# Side-chain substitutions in a minibinder against a DUF2442 domain

How do you cover a surface that mixes both signs of charge with exposed hydrophobic groups? This site on a DUF2442 domain-containing protein from Alphaproteobacteria poses that problem, with loop arginines, a cluster of carboxylates and several aromatic rings. A binder that covers a charged group strips away its water and generally has to offer something in return.

No binding was measured here; the structures and outcomes all came from computation.

Target sequence: MSGTASIRDDDVVSVGRRLPRLAAVEPREGRKLFVRFDDGREKTVDLAPALESRRFYKPLREDDALFRSFRINEYCNAIEWNDELDFSAMWLEALPPAEFTNDDFRSAMEQLDQTLDGMARALELSRRQVAYYAKDRPIPRHVGLAVRYLLEHRHSA

Starting binder, 80 residues: MTIRERLERLASEAAEEDSARPQRYAEQLRHFAEQGVPRGSDLMDDLISVLEQMLAQKDPRYARFRPELRELYDRLKREQ

This is the structural model for those sequences.
């Protein structure tokens, strides 16, 4: 259109952002879901607040088996329970991550290119504690914050 | 009526239903209305997919806005 500007797609402001698409969704404890998008982003989200926000979500609040029975739809743009209940990929994408998880800890080790020993030194924790956080021990808030700090300062180097 | 205005109207009609599926469609339609949908783009493919999902719904609750939905879908497919 304009002959005065040569703009490539990657230089344009985010007009036309695609709907996110789901690659995998797996239930976790309570009403949490692990979500992986088709671009590789992963997070765990907690649906409990959303399930309490509307009366029509009541079956999902009260029936664990029903909650776990969701399916990713044909277009990968939502998870669905039967004909009526669902959450869009876009809505899941906008949720804050649930608490800092063991998966988040393992992902951070990969991004930081750290072994258990390296991570232990960086966090001033024992190797044993790091191994537990990488496996299944709940991550204390201060540990999660420290890991985020390491990730942020890795990129600024 | 512009495509944006049609999307906003459909989204508003879907949002009037007190149930999750129409609320999802309203959310998705508003996403397209807010940012615009370039012709021939991957984003247009996403919009067409949402319209196809809505058209496949046989629930009577969707009958109210299905004619407008079909008209928009047919227009977009014709203009591809």
């Amino acid at each position: 259109m304009s002959g005065t500007a040569s703009i490539r797609d990657d230089d344009v402001v985010s007009v036309g952002r695609r709907l996110p698409r789901l690659a995998a969704v797996e239930p976790r404890e309570g009403r949490k879901l692990f979500v992986r998008f088709d671009d590789g982003r992963e997070k765990t989200v907690d649906l409990a607040p959303a399930l309490e926000s509307r009366r029509f979500y009541k079956p999902l609040r009260e029936d664990d088996a029903l909650f776990r029975s969701f399916r990713i739809n044909e277009y990968c743009n939502a998870i669905e329970w039967n004909d009526e209940l669902d959450f869009s990929a876009m809505w899941l994408e906008a949720l804050p991550p649930a608490e800092f998880t063991n998966d988040d800890f393992r992902s951070a080790m990969e991004q930081l290119d750290q072994t258990l020993d390296g991570m232990a030194r960086a966090l001033e924790l024992s190797r044993r504690q790091v191994a537990y956080y990488a496996k299944d021990r709940p991550i204390p808030r201060h540990v999660g914050l420290a890991v985020r700090y390491l990730l942020e300062h890795r990129h600024s180097a | 009526m512009t495509i944006r205005e049609r999307l906003e109207r459909l989204a508003s009609e879907a949002a009037e239903e007190d149930s999750a599926r129409p609320q999802r469609y309203a959310e998705q339609l508003r996403h397209f209305a807010e940012q615009g949908v370039p012709r021939g783009s991957d984003l247009m493919d996403d919009l067409i997919s949402v319209l196809e999902q809505m058209l496949a719904q046989k629930d009577p609750r969707y009958a109210r806005f299905r004619p407008e939905l079909r008209e928009l879908y047919d227009r977009l497919k014709r203009e591809q």

Each mutant was built on the best design so far, the incumbent, and compared with it. Substituted residues always belong to the binder.

## Asp18Asn and Gln53Met

In the starting design, loop residue Asp18 formed a salt bridge with target Arg54 and lay against target Phe56. Gln53, on the third helix, rested on target Tyr75. With both substitutions present, the binder's predicted hold loosened sharply, and no reliable binding mode emerged. Asparagine keeps the shape of aspartate without its charge, so the lost ion pair was a plausible cause, though methionine could have contributed.

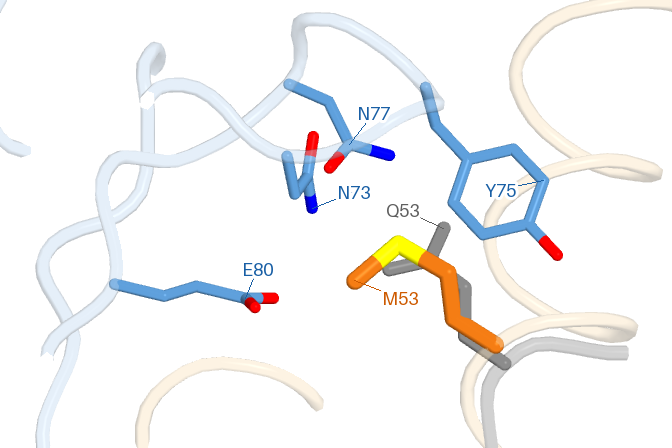
Gln53Met near target Asn73, Tyr75, Asn77 and Glu80, with the old side chain gray, the new one orange and target residues blue. Throughout, dashed lines are the polar contacts of just the one model drawn; the text goes by what most predictions agree on, which may be fewer bonds.

## Asp18Glu

This mutant lengthened the acid facing target Arg54 and Phe56 by one methylene. Following the substitution, the modelled complex was far less stable, and the binder could not be placed with confidence. Since the charge survived, the loop probably also depended on aspartate's short reach or its effect on backbone shape.

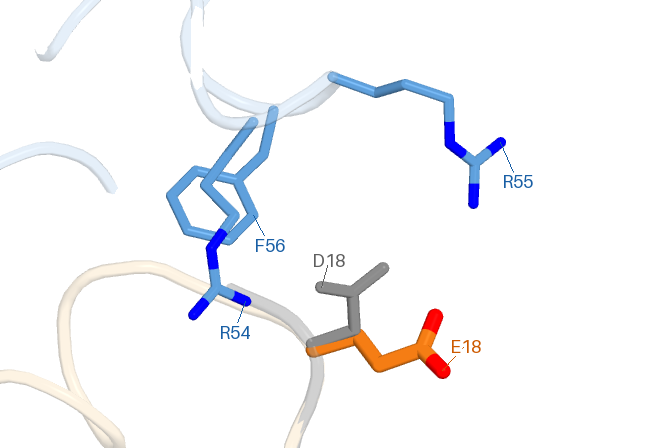
Asp18Glu with target Arg54, Arg55 and Phe56.

## Asp42Tyr

Asp42, on the third helix, packed against target Arg18 and paired with its charge. Introducing tyrosine greatly lowered the predicted affinity. The binder docked differently, with Tyr42 against target Phe87 and Trp91 and making a backbone hydrogen bond with target Asp86. Losing the salt bridge may have destabilized the original arrangement, and the new aromatic contacts apparently did not compensate.

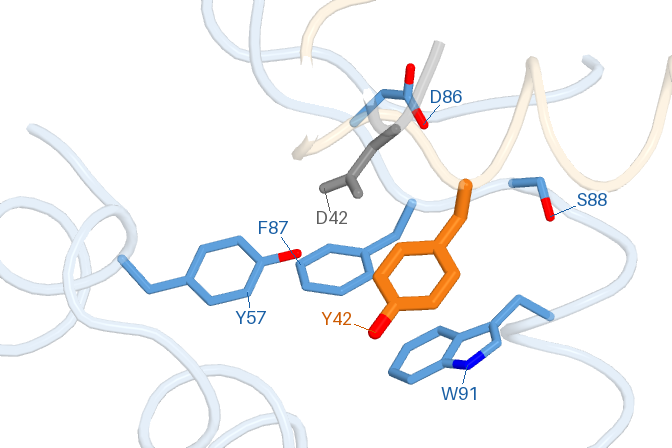
Asp42Tyr with target Tyr57, Asp86, Phe87, Ser88 and Trp91.

## Asp46Phe

One helical turn along, Asp46 also formed a salt bridge with target Arg18, packed against it and target Leu19, and hydrogen-bonded to that leucine's backbone. With phenylalanine there, the computed grip weakened drastically and the docking became uncertain. A phenyl ring can replace neither polar interaction, which probably outweighed any hydrophobic gain beside the leucine.

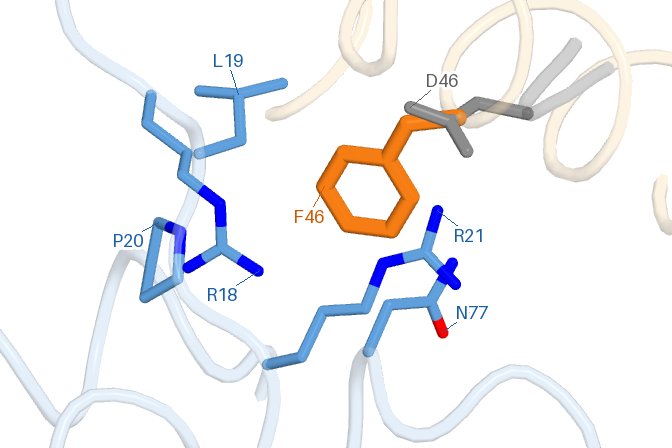
Asp46Phe with target Arg18, Leu19, Pro20 and Asn77.

## Glu52Leu and Gln53Arg

These third-helix neighbors both faced target Tyr75, with Glu52 grazing it and Gln53 packing against it. Following the double substitution, the complex was predicted to be much less stable, with no dependable pose. The pair removed a negative charge and added a positive one, perhaps unhelpfully near an arginine-bearing loop, but neither change was isolated.

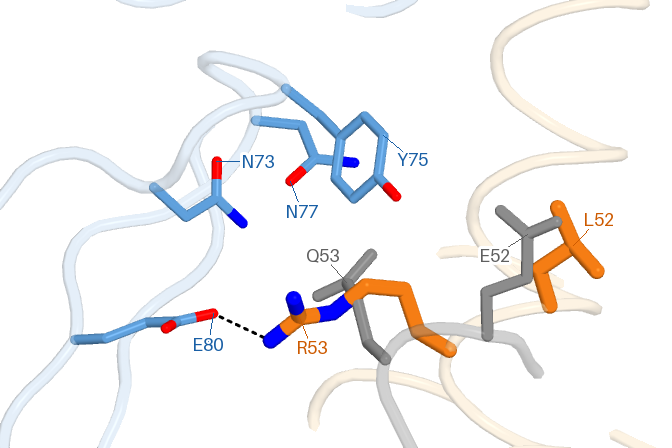
Gln53Arg and Glu52Leu with target Asn73, Tyr75, Asn77 and Glu80.

## Leu43Tyr

Leu43, on the third helix, lay against target Gly16. Introducing tyrosine left the predicted affinity about the same, so the incumbent stayed. The ring reached target Arg17 and Arg18 as well as the glycine, while binder Gln35 stopped packing on target Arg17. There seemed to be room for bulk here, but one contact may simply have been traded for another.

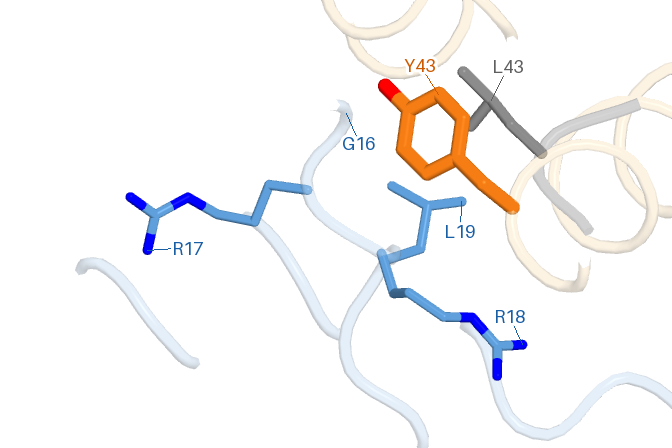
Leu43Tyr with target Gly16, Arg17, Arg18 and Leu19.

## Asp18Trp

Here an indole replaced the carboxylate beside target Arg54 and Phe56. With tryptophan present, the modelled hold was far looser and no convincing pose was found. Tryptophan can in principle stack with either partner, but taken with the glutamate mutant, this suggested a need for both small size and negative charge.

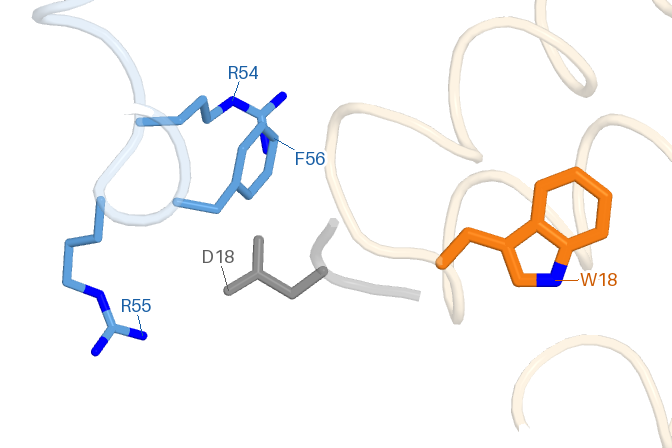
Asp18Trp with target Arg54, Arg55 and Phe56.

## Arg24Leu

Arg24, on the second helix, formed salt bridges with target Glu80 and Asp86 and packed across target Ala78, Asp86 and Ser88. Following the change to leucine, computed stability fell steeply, leaving the binder's position unresolved. A short hydrocarbon would probably have shielded those strand carboxylates from water without supplying a countercharge.

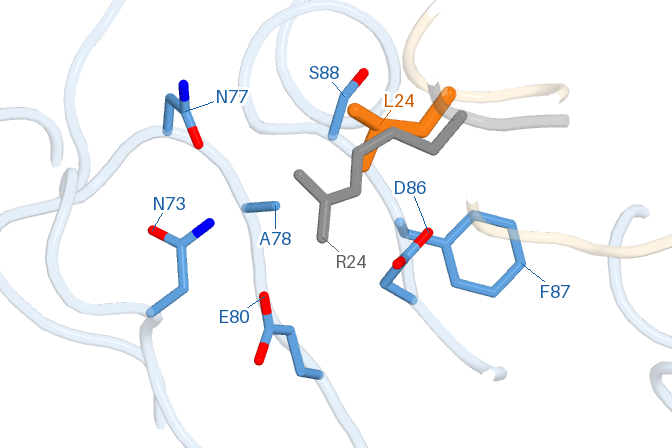
Arg24Leu with target Ala78, Glu80, Asp86 and Ser88.

## Arg21Glu

Arg21, a turn earlier, packed on target Glu80, Glu84 and Asp86 and formed a salt bridge with the last. It also hydrogen-bonded to the backbones of target Asn82 and Glu84, the latter through its own main chain. Introducing glutamate cut the predicted affinity severely, and no trustworthy complex resulted. Repulsion within this acidic cluster was the likely reason.

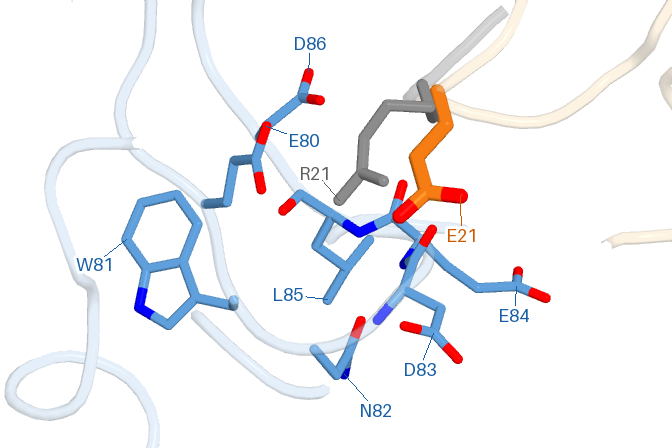
Arg21Glu with target Glu80, Asn82, Asp83, Glu84 and Asp86.

## Ala20Leu

The methyl of Ala20, on the second helix, nestled against target Phe56, Tyr57 and Leu85. With leucine in its place, the expected hold slackened greatly and the binder had no well-defined placement. The chemistry matched this hydrophobic patch, so size was the probable obstacle: a larger group could prop the helix away from its other partners.

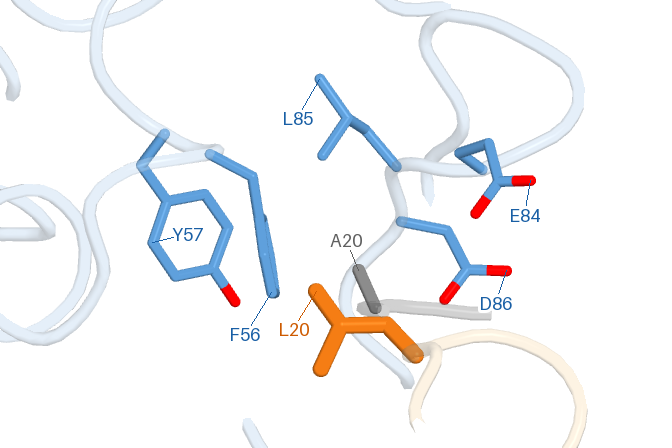
Ala20Leu with target Phe56, Tyr57 and Leu85.

## Gln35Phe

Gln35, late in the second helix, packed on target Gly16 and Arg17 and hydrogen-bonded to the arginine's backbone. Following the switch to phenylalanine, the modelled complex was about equally stable, and the substitution was not kept. The ring only brushed target Ser14, Val15 and Gly16. Binder Gln28 gained contact with target Leu19, while binder Arg21 lost its main-chain bond to target Glu84. The glutamine's contacts therefore looked dispensable.

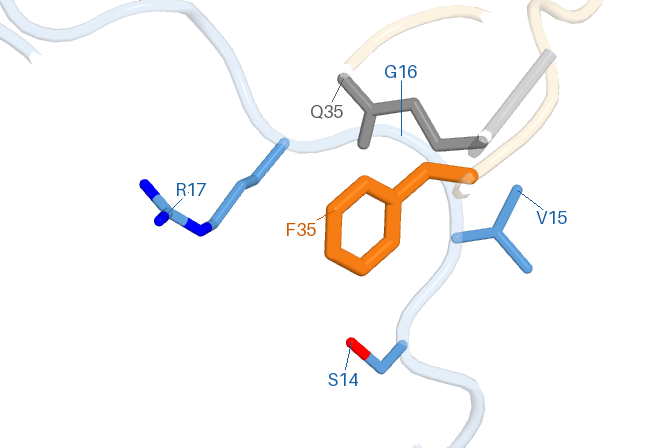
Gln35Phe with target Ser14, Val15, Gly16 and Arg17.

## Leu43Ile

This substitution moved the branch point of the side chain resting on target Gly16. Introducing isoleucine raised the predicted affinity, and the mutant became the incumbent. Ile43 packed on target Gly16, Arg17 and Arg18, although binder Gln35 lost its hydrogen bond to the target Arg17 backbone. Tyrosine had reached the same residues without benefit, so extra contact alone was no explanation. The compact, beta-branched shape may have fitted the loop more closely.

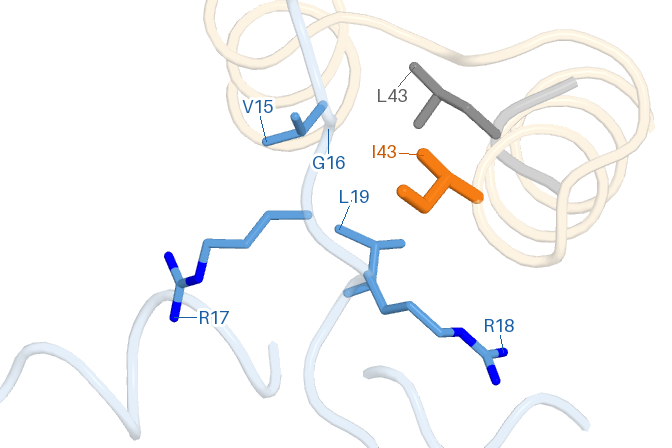
Leu43Ile with target Val15, Gly16, Arg17, Arg18 and Leu19.

## Gln35Glu and Leu47Ala

In the new incumbent, Gln35 packed on target Gly16 and Arg17 and made backbone hydrogen bonds with target Ser14 and Gly16. Leu47, on the third helix, had no persistent target contact. With both substitutions present, the predicted hold tightened, and both were carried forward.

Glu35 kept the glutamine's contacts, and Ala47 remained out of touch with the target. Binder Gln28 picked up target Leu19, while binder Glu27 left target Trp91. An acid near the loop arginines made electrostatic sense, but alanine could also have adjusted the helix packing, so the credit could not be divided.

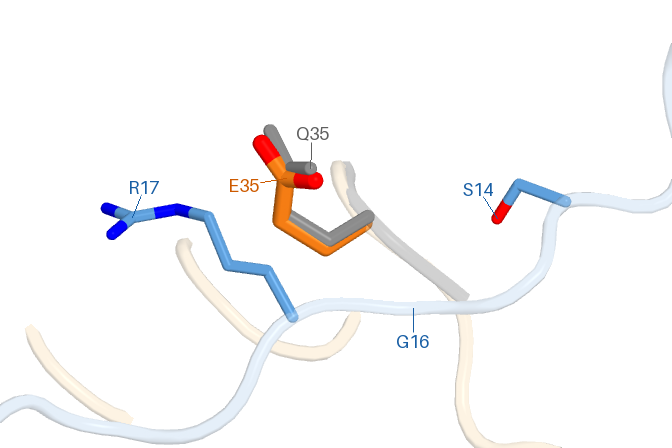
Gln35Glu with target Ser14, Gly16 and Arg17.

## Arg6Glu

Arg6 sat on the first helix, with no lasting contact to the target. Following this charge reversal, the computed complex was more stable, and the mutant took over as incumbent. Glu6 did not engage the target either. Elsewhere, binder Gln23 gained packing on target Arg54, and binder Ser49 lost it on target Tyr75. Direct contacts did not explain the gain; long-range electrostatics or a subtle change in the fold were possibilities.

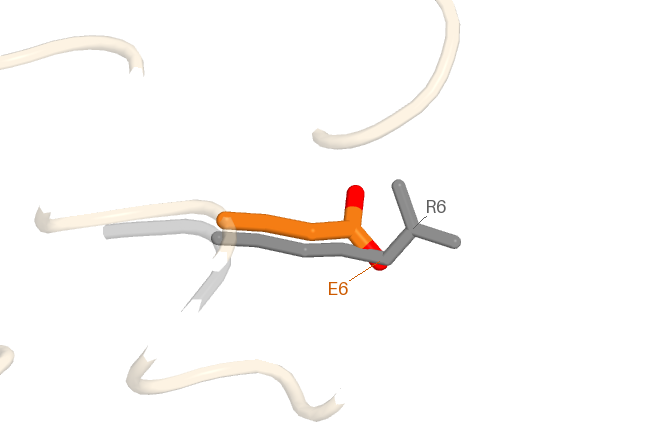
Arg6Glu, with no target residue close enough to be drawn.

## Arg21Asn

By now, Arg21 formed salt bridges with target Glu80 and Asp86, bonded to the backbone of target Asn82 and packed on target Asp83 and Asp86. Introducing asparagine lowered the predicted affinity, so the incumbent stood.

Asn21 hydrogen-bonded to target Asp86 and met target Glu84 through packing and a main-chain bond. Binder Gln23 lost target Arg54 and Phe56, and binder Arg24 lost a hydrogen bond to target Asn77, although binder Glu27 and Ser49 regained their earlier contacts. The penalty was milder than glutamate's had been on the starting design, consistent with a site preferring positive over neutral over negative.

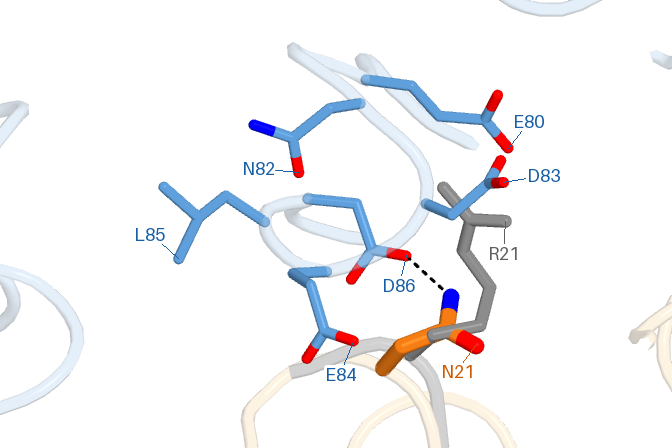
Arg21Asn with target Glu80, Asn82, Asp83, Glu84 and Asp86.

## Asp46Asn and Val50Lys

Asp46 still engaged target Arg18 and the backbone of target Leu19, while Val50, a turn further on, skimmed target Leu19 and Asn77. With this pair present, the modelled hold weakened dramatically and no credible docking remained. Neutralizing the acid and adding a cation could both have disfavored the approach to target Arg18.

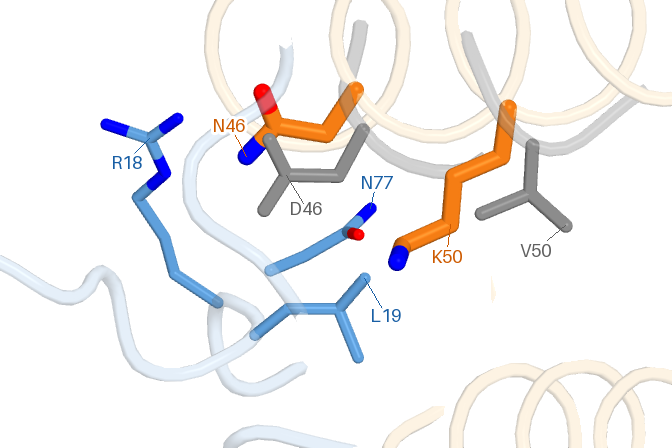
Asp46Asn and Val50Lys with target Arg18, Leu19 and Asn77.

## Ala14Leu

Ala14, on the first helix, made no consistent target contact. Following the change to leucine, predicted stability was essentially unchanged, and the incumbent was retained. Leu14 also stayed clear of the target, which probably explained the tolerance. Binder Glu35 shifted a hydrogen bond from the backbone of target Gly16 to that of Arg17, and binder Gln23 lost its packing on target Arg54 and Phe56.

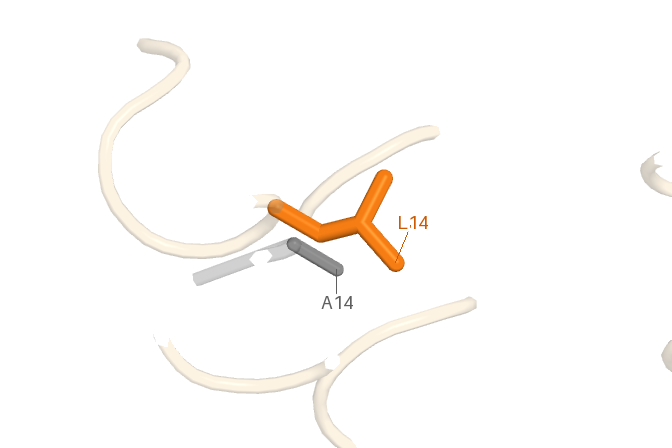
Ala14Leu, with no target residue near enough to appear.

## Asp42Tyr and Asp46His

Both aspartates paired with target Arg18, and Asp46 also bonded to the target Leu19 backbone. Introducing tyrosine and histidine together sharply reduced the expected affinity, with no reliable pose. This removed both countercharges for the arginine, and the result agreed with the earlier single substitutions at these positions.

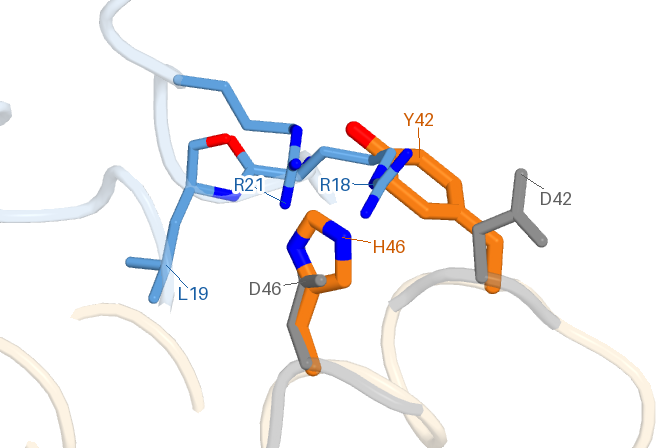
Asp42Tyr and Asp46His with target Arg18, Leu19 and Arg21.

## The resulting design

The best design carried Arg6Glu, Gln35Glu, Leu43Ile and Leu47Ala. It was predicted to bind far better than the start, with a confidently modelled interface in which Glu35 also formed a salt bridge with target Arg17.

Final binder: MTIREELERLASEAAEEDSARPQRYAEQLRHFAEEGVPRGSDIMDDAISVLEQMLAQKDPRYARFRPELRELYDRLKREQ

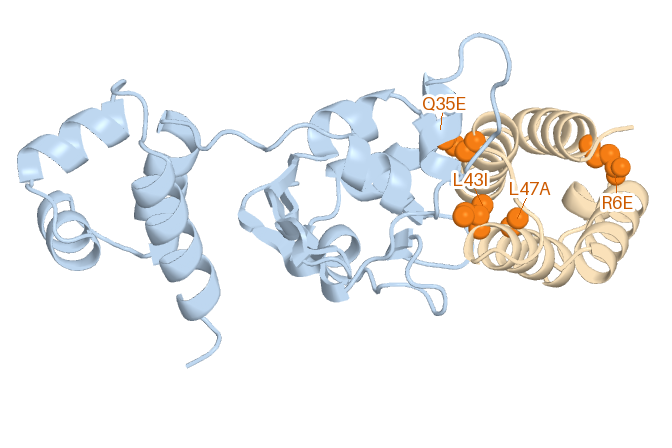
The final complex, with the target pale blue, the binder pale orange and side chains that differ from the start as orange spheres.

## What this target wants from a binder

The predictions favored matching charges patch by patch: binder arginines at 21 and 24 against target Glu80 and Asp86, aspartates at 42 and 46 against target Arg18, and specifically aspartate at 18 against target Arg54. Nonpolar positions seemed to need the right shape, with a small alanine at 20 against target Phe56 and Leu85, and isoleucine at 43 along the target's Gly16 to Arg18 stretch.

Binder Glu27, His31 and Phe32 also lined the modelled interface, around target Ser88, Met90 and Leu19, but were never varied. Position 35 was permissive, and glutamate there was favored in combination with Ala47. Away from the interface, glutamate at 6 helped for uncertain reasons.

The predictions argued against trading the established salt bridges for hydrophobic bulk, placing an acid in the target's acidic cluster, or enlarging positions 18 and 20. Replacing binder Gln53 beside target Tyr75 also deserved caution, although it was only tried alongside other substitutions.